Researcher: The target is a putative iron-only hydrogenase system regulator from Desulfovibrionales, possibly just one domain of it: MKPDTTVRRLGVVGIIVADRQNMARKVNEILSDFGSIIVARTGVPHRERQVAVISVIIDATTNELGALTGRLGMLPQVRVKSLML

The starting minibinder has 94 residues: GVRRKAFVADVYVNVNGKIQPGYAVVIIEEDENGKITVDTMVFTEPVKKEVLERLAEKLAKASREIVDEFMTEMLESDDSANEAVEKFIEEYLN

Structure prediction before any mutation:
């Protein structure tokens, strides 16, 4: 089955920010640029592991998700996983 | 226009394998087209509920830009959760 790149689907993106003092702002700036596809954002400052955890629910085309994860993936000390339903 | 509500939710958090009560600040916004957006910040360390309630009341009336700054500063701050929230109120919401 060929994906229809114009179809919007719900998905989730998990983000672990290891260098939170430098990269949390950059992550949230990217998320702000993609605000139109974001349904929900949850942030957790996990002080014990010294990371920020960000969970995002999206409503997006495959191309929009790919653009978001691509930009997040370029950031050092940031790990990103996503899935599309 | 845009309608926004913000409130403090009672939650459970896992800290070192122990499930403990905690708080989250939940911000719900509906734009002119009926689109609902939710921002949530979960606090994994002690913070006074009354301080969070005061914060939520002020965030409901603040700009979108200030809400986005809140979502960033709570993640980037090295202060305790209570100190970070108090400083944010003083700097951005007074």
């Amino acid at each position: 089955m060929k994906p229809d790149t114009t179809v919007r689907r719900l998905g989730v993106v998990g983000i672990i920010v290891a260098d939170r003092q430098n990269m949390a702002r950059k992550v949230n700036e990217i998320l702000s640029d993609f605000g139109s596809i974001i349904v929900a954002r949850t942030g957790v400052p996990h002080r014990e592991r010294q990371v920020a955890v960000i969970s995002v629910i999206i409503d997006a085309t495959t191309n929009e998700l790919g653009a978001l994860t691509g930009r997040l993936g370029m950031l050092p000390q940031v790990r990103v996983k996503s899935l599309m339903l | 226009g845009v309608r926004r509500k913000a409130f403090v939710a009672d939650v459970y958090v896992n800290v070192n394998g122990k499930i403990q009560p905690g708080y989250a600040v939940v911000i719900i916004e509906e734009d002119e087209n009926g689109k609902i957006t939710v921002d949530t910040m979960v606090f994994t360390e002690p913070v006074k509920k009354e301080v969070l309630e005061r914060l939520a009341e002020k965030l409901a009336k603040a700009s979108r830009e200030i809400v986005d700054e809140f979502m960033t500063e709570m993640l980037e701050s090295d202060d305790s959760a209570n100190e970070a929230v108090e400083k944010f109120i003083e700097e951005y919401l007074n």

Where does it sit?

Modeller: Its third strand pairs, backbone to backbone, with target Val39, Arg41 and Gly43. Its second helix lies alongside, setting Leu75 against target Gly43, Val44, Pro45, Ala52 and Ile54. Acidic binder residues face target Arg20, Arg25 and Arg41. Every structure and binding outcome here is computed, not measured.

Researcher: Does I27V/V38T/M41H/R64Q hold the target more firmly than the starting design?

Modeller: Yes, more firmly, by prediction. Binder Arg64 sits near target Arg41, so neutral glutamine plausibly relieves repulsion. His41 rests on target Pro45, whereas methionine meets Gly43. Thr38 keeps the strand pairing, and Val27 makes no lasting contact. No single swap can take the credit, but all carry forward.

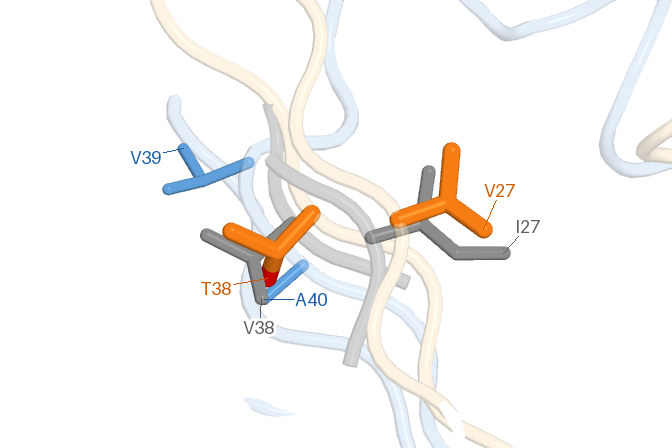
V38T and I27V with target Val39 and Ala40, showing old side chains in gray, new ones in orange and target residues in blue. Only one of the repeated predictions is pictured each time, with dashes for its possible hydrogen bonds; the discussion ignores those that don't recur across predictions.

Researcher: Does E45P/D68N/E73P/L75T lose or gain affinity relative to the best design so far?

Modeller: It loses a great deal of predicted affinity, and no reliable bound arrangement emerges. The swaps remove the acids pairing with target Arg47, Arg41 and Arg25, shrink the well-packed Leu75 and put proline in a helix. Any could hurt, and we drop them all.

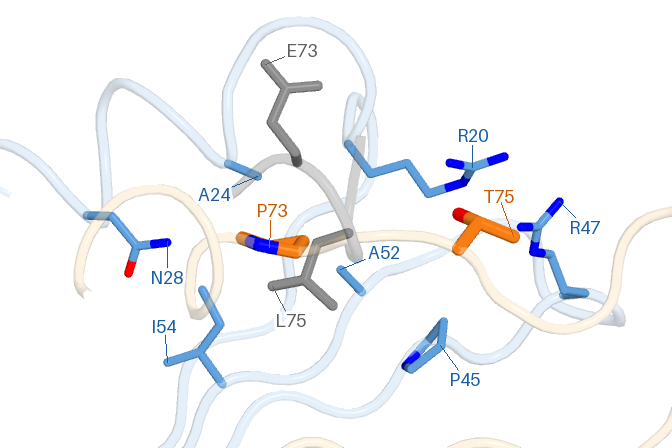
L75T and E73P, overlaid on the earlier design's pose, near target Arg20, Pro45, Ala52 and Ile54.

Researcher: How would you describe the impact of Y12L/E73M?

Modeller: Positive, the prediction says, so both carry forward. Binder position 12 has no regular target contact either way. Met73 only grazes target Arg25, giving up glutamate's salt bridge, while binder Thr37 now meets target Val39. The contacts don't readily explain the gain, but that bridge appears dispensable.

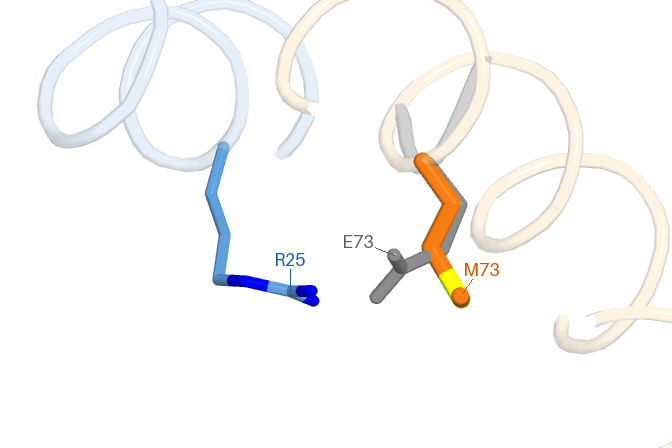
E73M beside target Arg25.

Researcher: What would you expect from T37V/T38Y/D68H/E69D?

Modeller: Expect much weaker binding. Binder His68 trades the salt bridge with target Arg41 for a hydrogen bond to Ser32, and Val37 largely slips off target Val39. Tyr38 keeps the strand pairing and adds contact with Ala40, while Asp69 still reaches Arg25. Lost charge pairing and packing may be responsible, and we keep none of it.

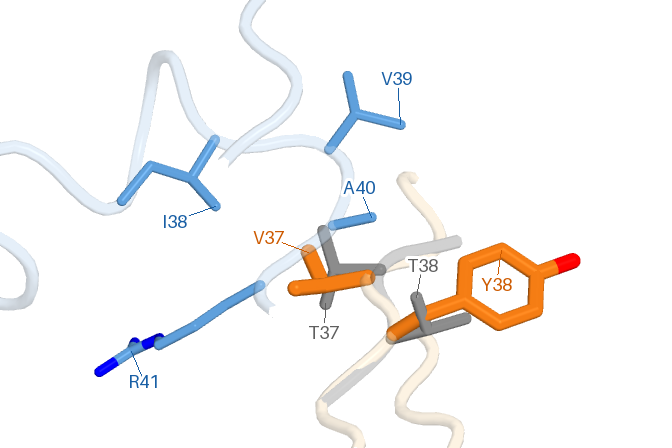
T38Y and T37V with target Ile38, Val39, Ala40 and Arg41.

Researcher: Does V42I/E91K raise, lower or preserve binding?

Modeller: It preserves predicted binding, so the best design so far stands. Binder Ile42 keeps valine's backbone bonding to target Gly43 and packing against Val44, and also touches Thr42. Both side chains branch near the backbone, which suits a strand. Position 91 makes no lasting contact.

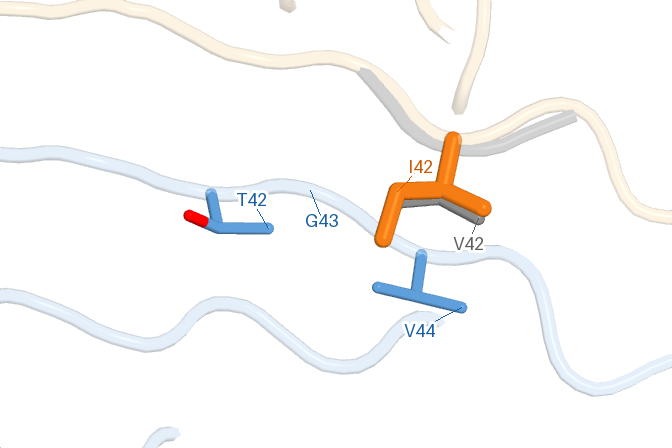
V42I with target Thr42, Gly43 and Val44.

Researcher: Does A9K/G22R leave the target bound more firmly?

Modeller: Yes, more firmly in the model, and this becomes the best design so far. Neither position, on the binder's first and second strands, steadily touches the target before or after. Binder Asp78 gains packing with target Gln21, while Thr37 loses Val39. The effect may be indirect, as the contacts offer no clear explanation.

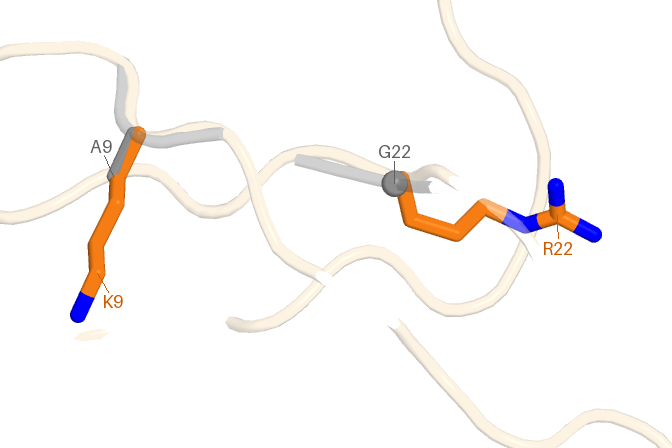
A9K and G22R, with no target residue close enough to draw.

Researcher: Does V42F/S77Y lose or gain affinity?

Modeller: It loses heavily in the prediction and is set aside. Binder Phe42 keeps the strand pairing, but neighbouring His41 and Thr44 lose their packing and hydrogen bond, respectively, with target Pro45. Tyr77 leans on target Arg47 in place of serine's backbone hydrogen bond, and the bridge from binder Asp68 to Arg41 disappears. The rings may be too bulky for this fit.

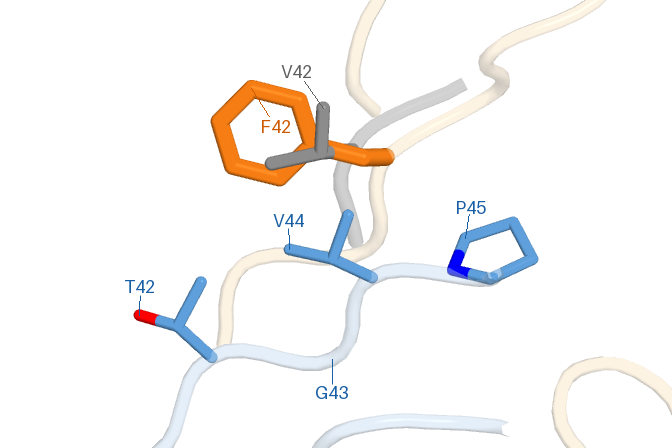
V42F with target Thr42, Gly43, Val44 and Pro45.

Researcher: What is the impact of E69M/M73L?

Modeller: Strongly negative, most likely, so neither stays. Binder Glu69 forms a salt bridge with target Arg25, which uncharged methionine merely brushes. Position 73 hardly meets that arginine with either side chain, so I suspect the missing charge at 69.

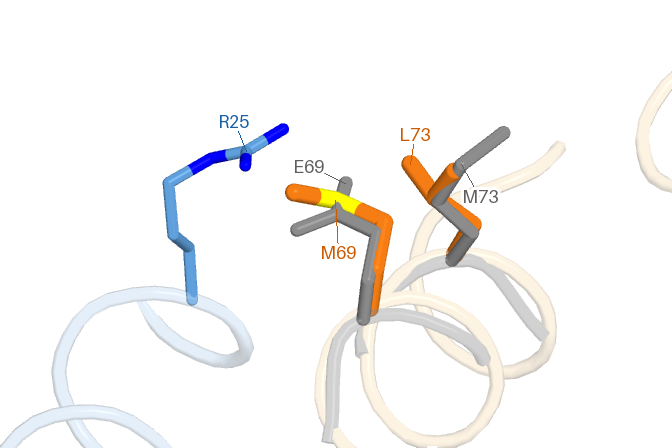
E69M and M73L beside target Arg25.

Researcher: What would you expect from E45F/Q64K/D78N/D79S?

Modeller: Expect far weaker binding, with no dependable placement on the target. The binder's loops lose Glu45 and Asp78, partners of target Arg47 and Arg20, and Asp79, whose backbone bonds to Arg47. Lys64 also restores positive charge near Arg41. Every swap makes the binder less negative, plausibly a poor match for these arginines, and all are discarded.

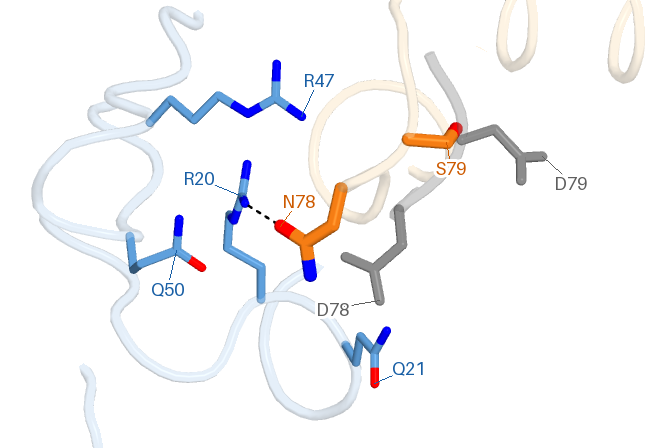
D78N and D79S near target Arg20, Gln21 and Arg47.

Researcher: Does N16D/M71W raise, lower or preserve binding?

Modeller: It sharply lowers predicted binding and is dropped. Binder Asn16 hydrogen-bonds to target Glu48, whereas aspartate puts two negative charges together. Flexible Met71 lies against target Arg41, but bulky tryptophan scarcely engages it, and the bridge from binder Asp68 goes too. Repulsion and poor fit could both contribute.

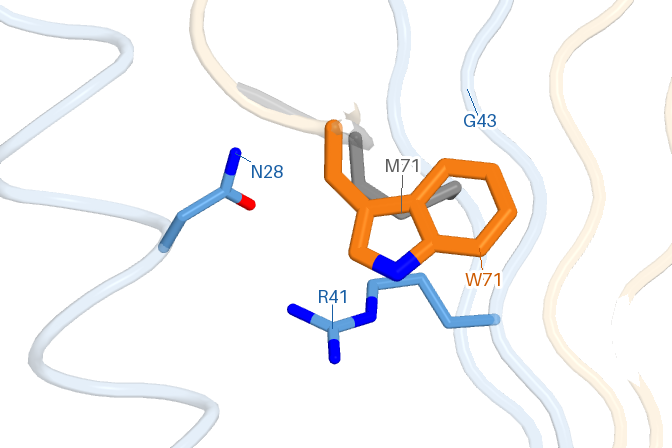
M71W with target Asn28, Arg41 and Gly43.

Researcher: Is the target held more firmly with V42H/D78H?

Modeller: No, much less firmly, by prediction, so we keep neither. Binder His42 retains valine's contacts, but His78 gives up target Arg20 and Gln21 for a backbone bond to Arg47. Binder Asp39 and Asp68 also lose their bridges to Arg41. The loss of charge pairing on both sides is a likely reason.

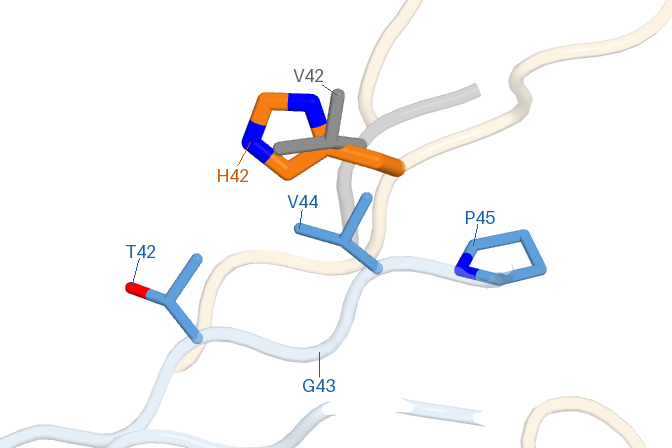
V42H with target Thr42, Gly43, Val44 and Pro45.

Researcher: Does K5E/N16D/T44E/L75D lose or gain affinity?

Modeller: It loses a lot of modelled affinity and goes no further. Binder Asp75 hydrogen-bonds to target Asn28 and still touches Ile54, but abandons leucine's packing on Gly43, Pro45 and Ala52. Charge probably suits that nonpolar patch badly. Glu44 leaves target Pro45 for the backbone of Arg47, Asp16 again faces Glu48, and position 5 stays out of contact.

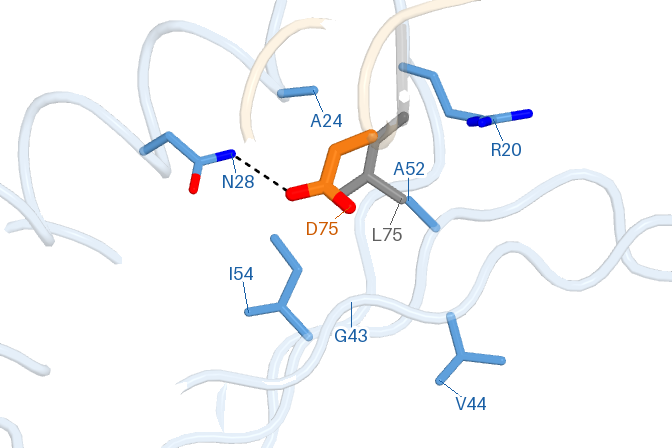
L75D with target Arg20, Asn28, Gly43, Ala52 and Ile54.

Researcher: How would you describe the impact of V15R/D39Y?

Modeller: Negligible, most likely, so the best design so far is unchanged. Binder Arg15 forms a salt bridge with target Glu48, which valine only skims. Tyr39 stacks against target Arg41 in place of aspartate's bridge, and binder Asp68 and Met71 lose their hold on that arginine. Gains and losses may cancel.

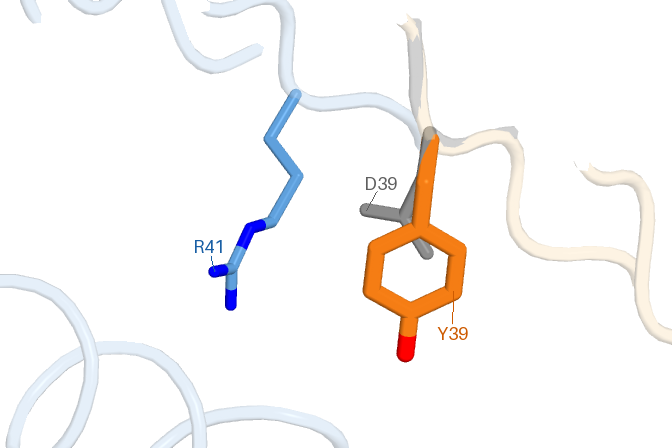
D39Y beside target Arg41.

Researcher: What would you expect from T44N/D78Q?

Modeller: Expect weaker binding, so neither is kept. Binder Asn44 preserves threonine's contacts with target Pro45. Gln78 still rests against target Gln21 but loses the hydrogen bond to it and the bridge to Arg20, while binder Ser77 releases Arg47. That suggests the aspartate helps anchor this loop.

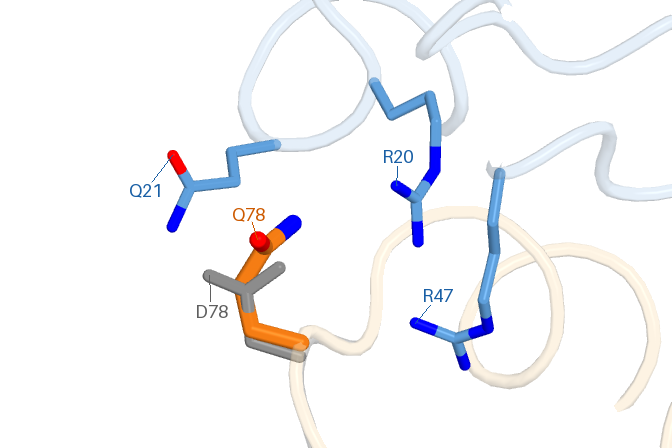
D78Q with target Arg20, Gln21 and Arg47.

Researcher: Does T38V/E69K/F70Y/T72D raise, lower or preserve binding?

Modeller: It greatly lowers predicted binding, leaving the binder's placement uncertain, and is rejected. Lys69 reverses the charge facing target Arg25, and Asp72 replaces a threonine that fits against Arg25 and bonds to Asn28. Those seem the likelier causes, since valine at 38 supports strand pairing in the starting design and Phe70 has no regular target contact.

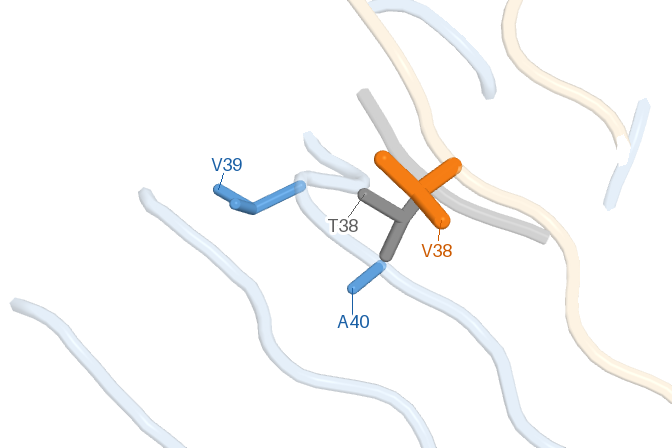
T38V near target Val39 and Ala40.

Researcher: Does E45Q/T72S bind the target more firmly?

Modeller: No, less firmly in the model, so neither carries forward. Binder Gln45 reduces the salt bridge with target Arg47 to a hydrogen bond. Ser72 keeps threonine's contacts with Arg25 and Asn28. The lost charge is the more visible explanation, though the missing methyl group could matter.

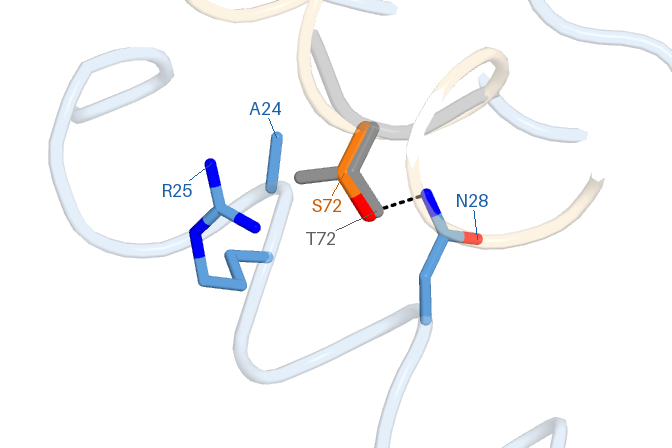
T72S with target Ala24, Arg25 and Asn28.

Researcher: Does D68S/T72Y lose or gain affinity?

Modeller: It loses a large amount of predicted affinity and is discarded. Binder Ser68 bonds to target Asn28 instead of bridging to Arg41. Tyr72 spreads over Ala24, Arg25 and Asn28 and bonds to Arg25, but binder Glu76 loses its bridge to that arginine. The extra packing apparently cannot repay the lost charge pairs.

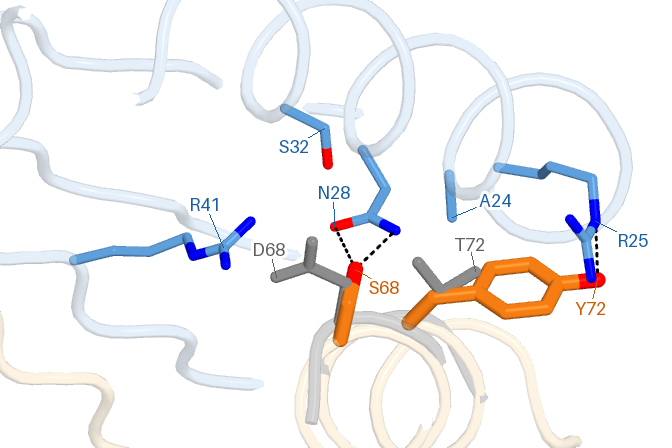
T72Y and D68S with target Ala24, Arg25, Asn28 and Arg41.

Researcher: What is the impact of H41M/E57K?

Modeller: Negative, most likely, so both are dropped. The restored binder Met41 touches target Gly43 instead of Pro45, and binder Thr44 also stops packing against that proline. Position 57 has no steady target contact. This hints that histidine's ring helps seat the end of the strand, although the charge reversal could act indirectly.

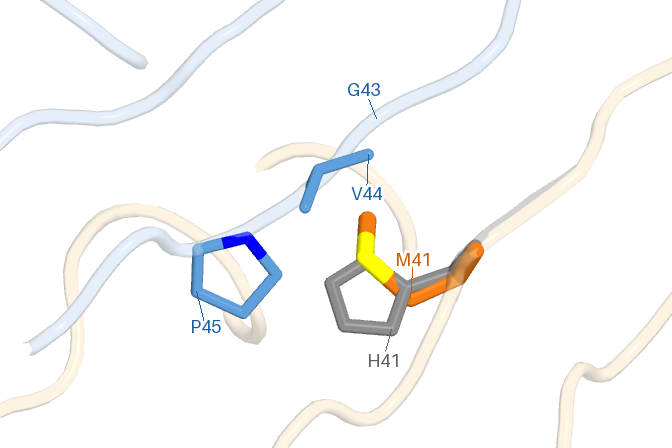
H41M with target Gly43, Val44 and Pro45.

Researcher: Which design comes out best overall?

Modeller: The one combining A9K/Y12L/G22R/I27V/V38T/M41H/R64Q/E73M, predicted to bind far better than the start and with a confidently modelled interface: GVRRKAFVKDVLVNVNGKIQPRYAVVVIEEDENGKITTDTHVFTEPVKKEVLERLAEKLAKASQEIVDEFMTMMLESDDSANEAVEKFIEEYLN

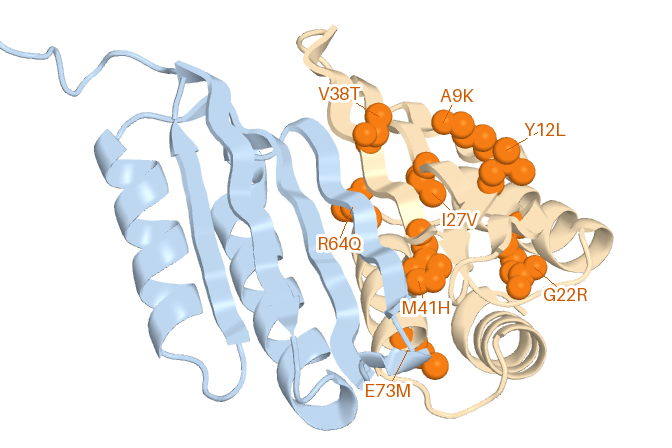
The final complex, with the target pale blue, the binder pale orange and side chains that differ from the start as orange spheres.

Researcher: What does this target want from a binder?

Modeller: The predictions favor a strand paired with target Val39 to Gly43 through binder positions 38, 40 and 42, with valine or isoleucine at 42 and histidine at 41 against target Pro45. On the binder's helix, they favor Leu75 in the nonpolar patch, flexible Met71 against target Arg41 and compact Thr72 by Asn28.

Around that core, they favor acids facing the target's arginines: Glu45 for Arg47, Asp68 for Arg41, Glu69 and Glu76 for Arg25, and Asp78 for Arg20. The acids at 39 and 73 look more replaceable, and a neutral residue seems to suit 64.

They disfavor an acid at binder position 16 beside target Glu48, polar replacements for Leu75, and bulky rings at 42, 71, 72 or 77. Since swaps always come in groups, each preference for a single position remains an inference.